# Refining a minibinder against a DUF4168 protein from Mesonia

The surface this binder covers, on a DUF4168 domain-containing protein from Mesonia, is built almost entirely from helices. It offers hydrophobic patches of methionine, phenylalanine, leucine and isoleucine, interspersed with glutamines and a few acidic side chains.

Target sequence: MLKSVKLNLFLFVAMLGTLGISAQTASKDVSDQDLNKFADAYQAVQMENQKAQQEMVVIIQDNGLEVARFQEIQQAQTDPNTKLDATEKELASHKAIIDNFQKMQPELESRMEEVINDTGLTMERYQEVAAAIQADRELQQELQAIMVKKTQGGAPAANSKG

Starting binder, 71 residues in four helices: SKKEKLLQKARLFFPPDDPAAIFIENAIKENDDLEEILEAIREFLKKSGGNSETSLALIFFQIIIKEIEEE

At the outset, binder helix 1 lays L12 against target M112 and M123, and F13 against target L108, E109 and M112. The following loop reaches target Y42 and Q46, while helix 3 meets target T78 and D79. Binder helix 4 presents a hydrophobic stripe, with F60 among target M56, F101, M104, Q105 and L108.

All structures here are predictions, and every effect on binding is computed from their interfaces rather than measured.

## 1. P16D

P16D leaves computed binding about the same, and the starting design remains the running best. Proline rests against target Y42, whereas aspartate makes a backbone-mediated hydrogen bond to it, apparently an even trade.

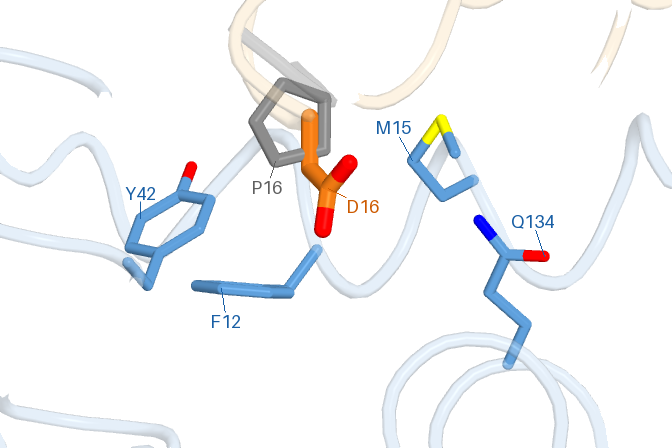
P16D near target Y42 and Q134, with the old side chain in gray, the new one in orange and target residues in blue. Only one of the repeated predictions is pictured each time, with dashes for its possible hydrogen bonds; the text follows the consensus of the predictions, so the two can differ.

## 2. K9R/L56M/F60S

K9R/L56M/F60S ranks worse and is dropped. The candidate cannot be placed reliably, so only the old contacts are informative: binder K9 pairs with target E109, while binder L56 and F60 cover hydrophobic surface. Shrinking phenylalanine to a polar serine is the likeliest cause, though it is not tested alone.

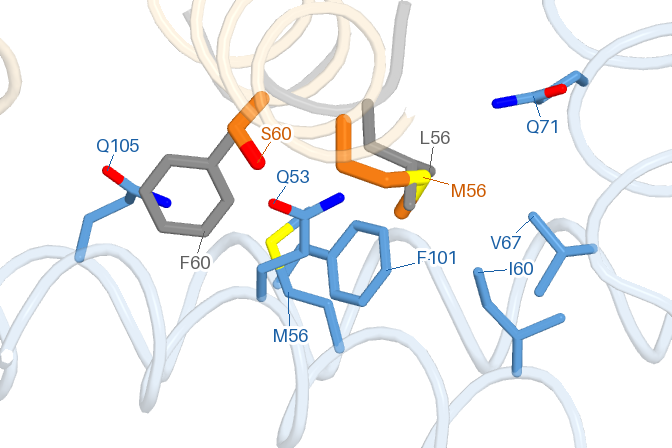
L56M and F60S with target M56, I60, V67 and F101.

## 3. R11W/K46L/F60M

With R11W/K46L/F60M, predicted affinity falls, and the running best stands. Binder L46 touches target Q75 but cannot keep lysine's salt bridge to D79. Methionine at binder position 60 retains most of the ring's neighbours but loses target L108. The binder also shifts, bringing its W11 against M15 near the target's N-terminus, so the blame is hard to assign.

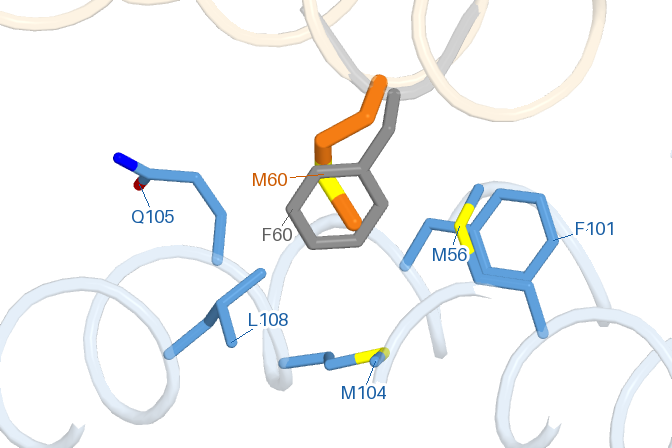
F60M among target M56, F101, M104, Q105 and L108.

## 4. R42K/F60Y/E67A

Computed binding goes down sharply with R42K/F60Y/E67A, which is discarded. No dependable binding mode emerges. Beforehand, binder R42 engages target T78 and D79, while binder E67 only grazes the target. The tyrosine hydroxyl may fit poorly in the largely nonpolar site around binder F60, but losing the arginine could matter too.

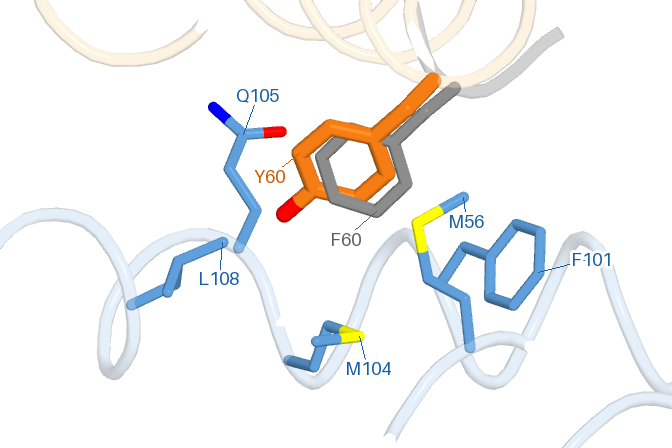
F60Y with target M56, F101, M104, Q105 and L108.

## 5. D17G

D17G is predicted to strengthen binding and becomes the running best. Aspartate has no persistent partner, whereas glycine hydrogen-bonds through its backbone to target Q134. Nearby, binder R11 gains contacts with target Y126 and Q127, and binder P16 reaches target A130. Glycine's small size and conformational freedom probably let the loop settle closer.

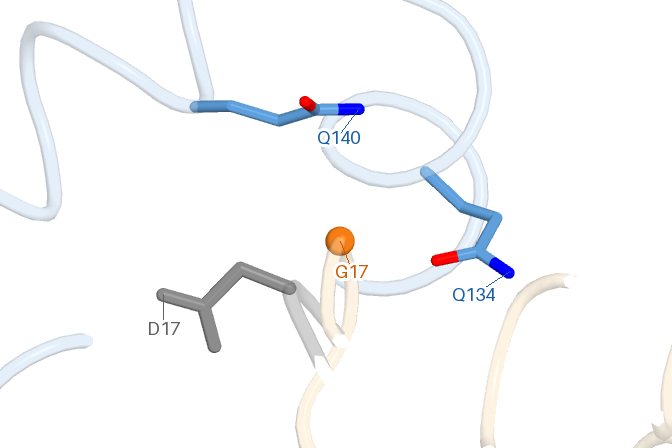
D17G near target Q134 and Q140, with the old binder superimposed on the new pose.

## 6. E36D

E36D ranks about level with the running best and is not kept. Neither acid makes lasting contact with the target. Binder E25 stops leaning on target Q134, at no evident cost.

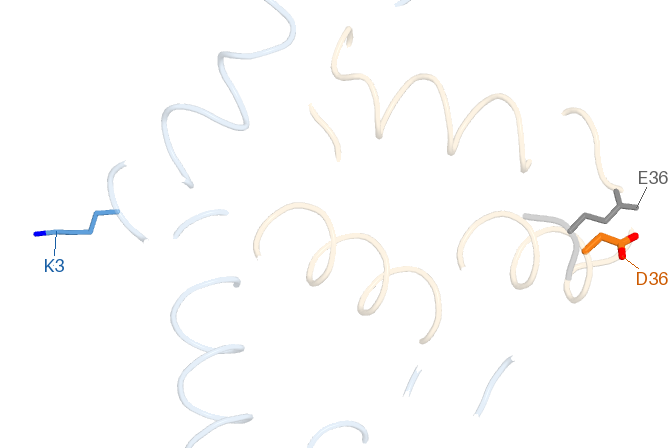
E36D with target K3.

## 7. N31E/R42Y/I64L

Predicted affinity holds steady with N31E/R42Y/I64L, so the running best is unchanged. Binder Y42 still lies against target T78 but gives up arginine's hydrogen bonds and its salt bridge to target D79. Binder L64 meets target Q105 as isoleucine does, and position 31 stays out of contact. New hydrogen bonds elsewhere, to target Q46, Q71 and Q105, may offset the losses, which include binder G17's bond to target Q134.

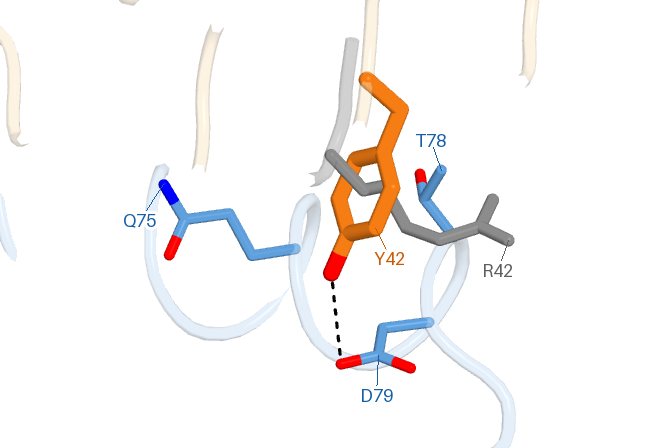
R42Y beside target Q75, T78 and D79.

## 8. P16I

The modelled interface improves with P16I, which is carried forward. Isoleucine keeps proline's packing against target F38 and Y42 and adds a backbone hydrogen bond to the latter. A branched hydrocarbon suits these aromatic neighbours. Aspartate makes a similar bond without benefit in the starting design, so the gain may need packing and bonding together. That reading is tentative, since contacts with target Y126, A130, I133 and Q134 are lost.

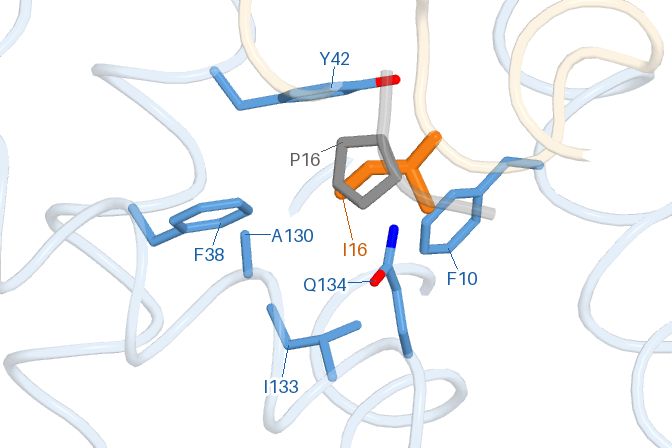
P16I with target F38, Y42, A130 and I133.

## 9. R11L/A21L/R42Q

Computed binding goes up with R11L/A21L/R42Q, making it the running best. Binder L11 gives up arginine's hydrogen bond to target Q127 but stays on A130 and A131, whose methyl groups suit a nonpolar partner. Binder L21 reaches target Q134, where alanine has no stable contact, and binder Q42 hydrogen-bonds to target T78. The binder also moves, restoring the bond from its G17 to target Q134. No single substitution can take the credit.

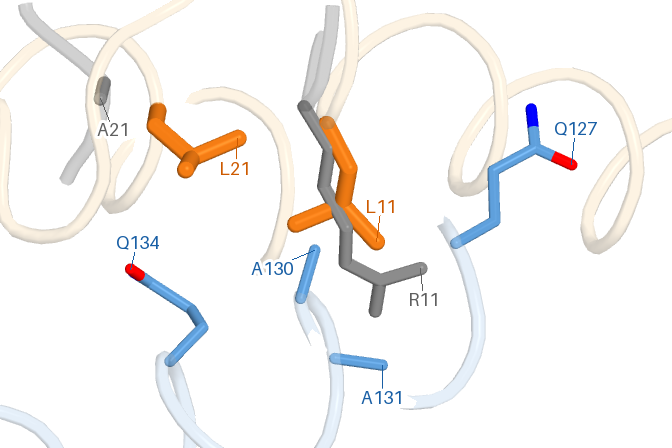
R11L and A21L with target Q127, A130, A131 and Q134.

## 10. I22N

I22N makes no appreciable difference to predicted affinity and is set aside. Isoleucine only brushes target Q134, while asparagine hydrogen-bonds to it. Such a bond may do little more than replace those both amides would make with water.

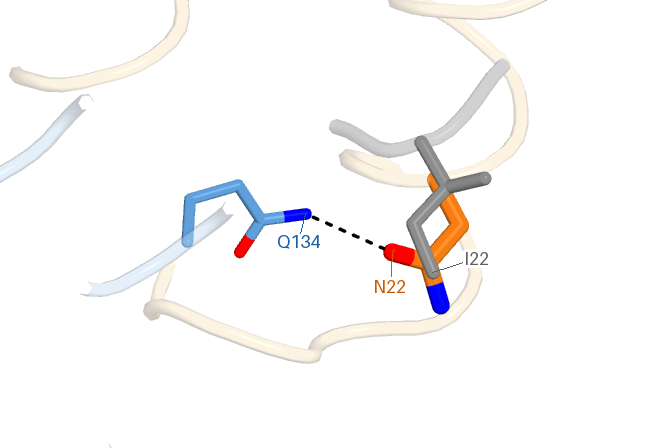
I22N beside target Q134.

## 11. F13Y/I22N/E53D

F13Y/I22N/E53D ranks alongside the running best without replacing it. Binder Y13 preserves the ring's packing and adds hydrogen bonds to target Q105 and E109. Binder N22 again bonds to target Q134, and binder D53 keeps the backbone bond to target Q53. The extra polar contacts bring no clear return.

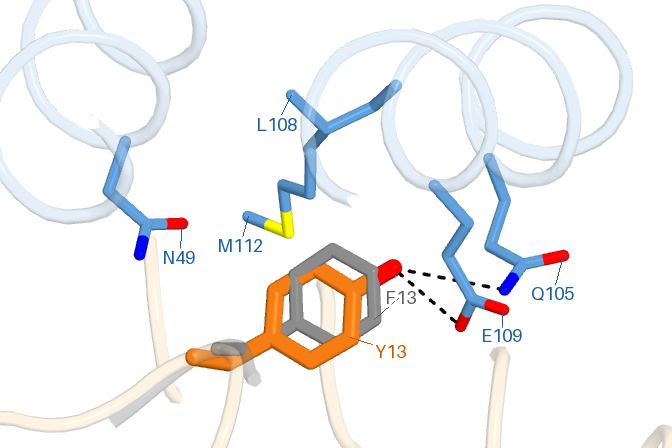
F13Y among target Q105, L108, E109 and M112.

## 12. L12E/E53D/F60Q

The modelled interface deteriorates severely with L12E/E53D/F60Q, and the candidate is dropped. Its placement is too uncertain to read new contacts. In the running best, binder L12 lies against target M123 and Y126, and binder F60 occupies its hydrophobic site. Putting a charge and an amide there probably explains the result, since E53D is tolerated in the previous candidate.

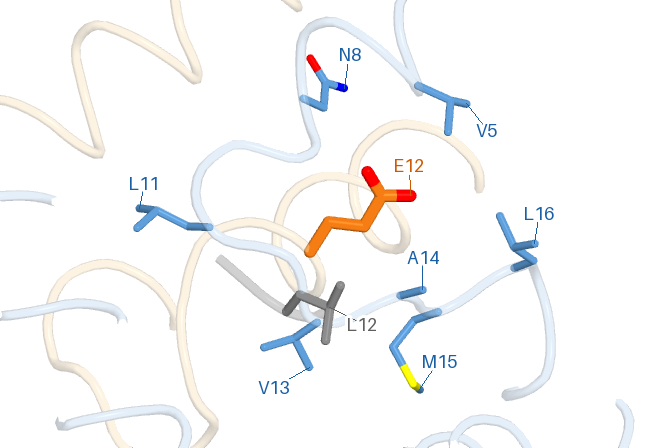
L12E with target L11, V13, M15 and L16.

## 13. F13Y

F13Y alone leaves computed binding essentially unchanged and is not adopted. Tyrosine stays against target L108 and M112, trading packing with E109 for a hydrogen bond to Q105. Either aromatic ring seems to serve here.

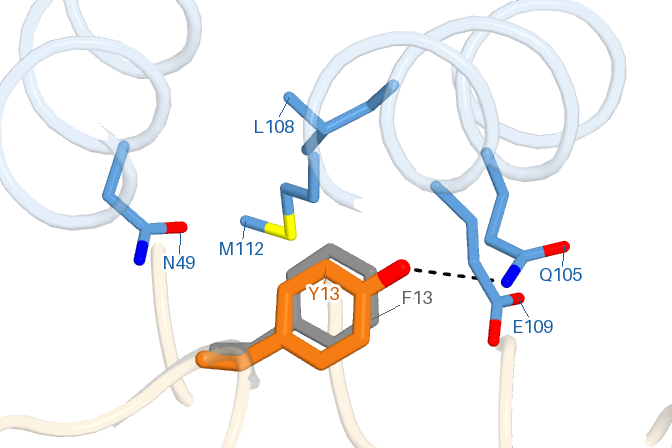
F13Y with target N49, Q105, L108 and M112.

## 14. E39I

With E39I, predicted affinity stays much the same, and the running best is retained. Neither side chain engages the target consistently. Elsewhere, the binder gains packing with target Q75 and Q71 and loses it with target I60, changes that may cancel.

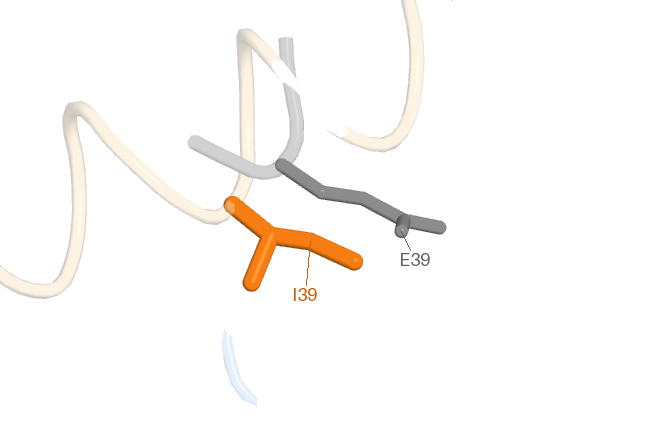
E39I, with no target residue near enough to be drawn.

## 15. Q62R/I63Y/E67P

Q62R/I63Y/E67P is predicted to weaken binding and is rejected. Binder I63 fits against target I98, F101 and Q102; tyrosine keeps only I98 of these and engages target Q74 instead. Binder positions 62 and 67 remain peripheral, but proline could distort helix 4, and binder F60 does lose target M104. Either altered packing or a disturbed helix could be responsible.

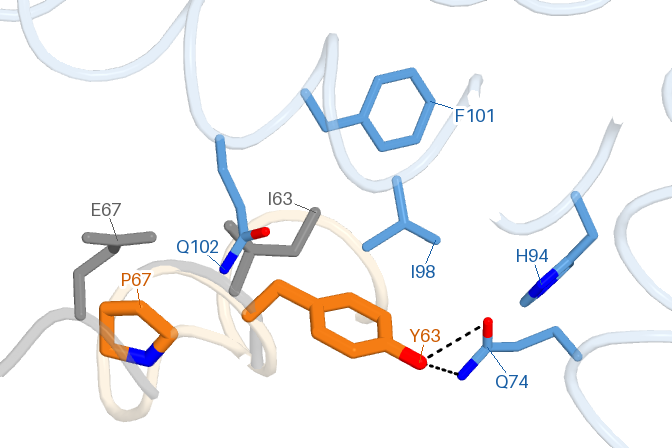
I63Y and E67P with target Q74, I98, F101 and Q102.

## 16. S52I

S52I ranks about the same and is not carried forward. Serine's backbone hydrogen bond to target Q71 gives way to isoleucine packing against target V67, while binder S55 picks up a bond to target Q71. The exchange appears balanced.

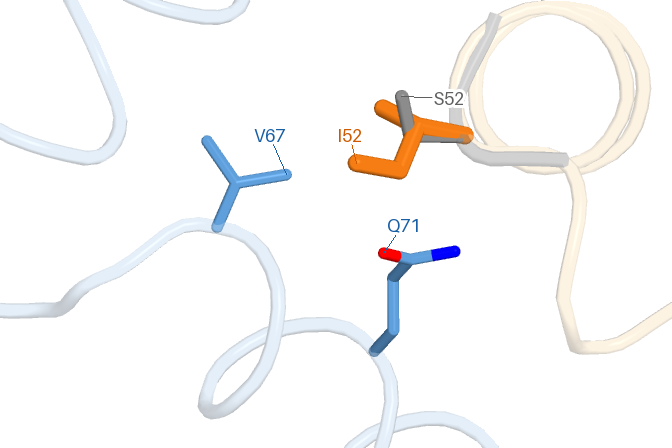
S52I beside target V67 and Q71.

## 17. K46S/S52A/E67V

Computed binding hardly moves with K46S/S52A/E67V, leaving the running best in place. Binder position 46 loses its salt bridge to target D79, position 52 its backbone bond to target Q71, and position 67 its glancing contact with target Q102. These interactions therefore seem dispensable.

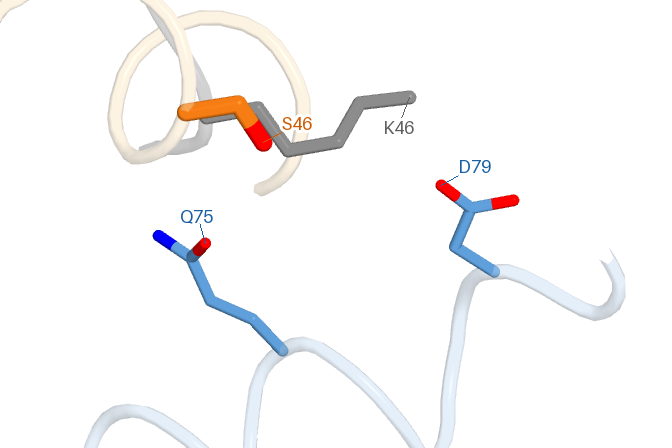
K46S near target Q75 and D79.

## What this target wants from a binder

The overall best is candidate 9, which carries R11L/P16I/D17G/A21L/R42Q. It ranks far better than the starting design, and its interface is predicted with confidence.

Final sequence: SKKEKLLQKALLFFPIGDPALIFIENAIKENDDLEEILEAIQEFLKKSGGNSETSLALIFFQIIIKEIEEE

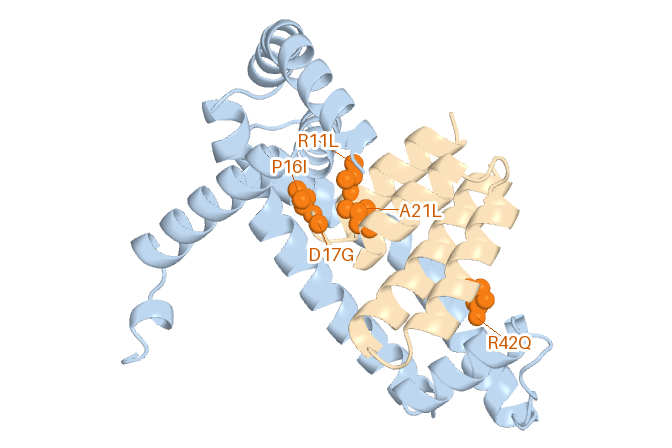
The final complex, with the target in pale blue, the binder in pale orange and side chains that differ from the start as orange spheres.

The predictions favor keeping two hydrophobic faces. On binder helix 1, L12 covers target M123 and Y126, and an aromatic ring at position 13 covers target L108 and M112. On binder helix 4, L56, I59, F60 and I63 cover the surface around target M56, F70, I98 and F101. Every candidate that replaces binder F60 ranks worse, which argues for phenylalanine there, although each carries other substitutions too.

The predicted gains cluster around the binder's first loop. Isoleucine at 16, against target F38 and Y42, and glycine at 17, beside target Q134, each help as single substitutions. Leucines at binder positions 11 and 21 and glutamine at 42 are favored as a set.

Extra hydrogen bonds from binder positions 13 and 22 bring no clear predicted benefit, and the salt bridge to target D79 appears optional. On the evidence of combined substitutions, the predictions disfavor polar or charged side chains at binder positions 12 and 60, and tyrosine at 63 together with proline at 67.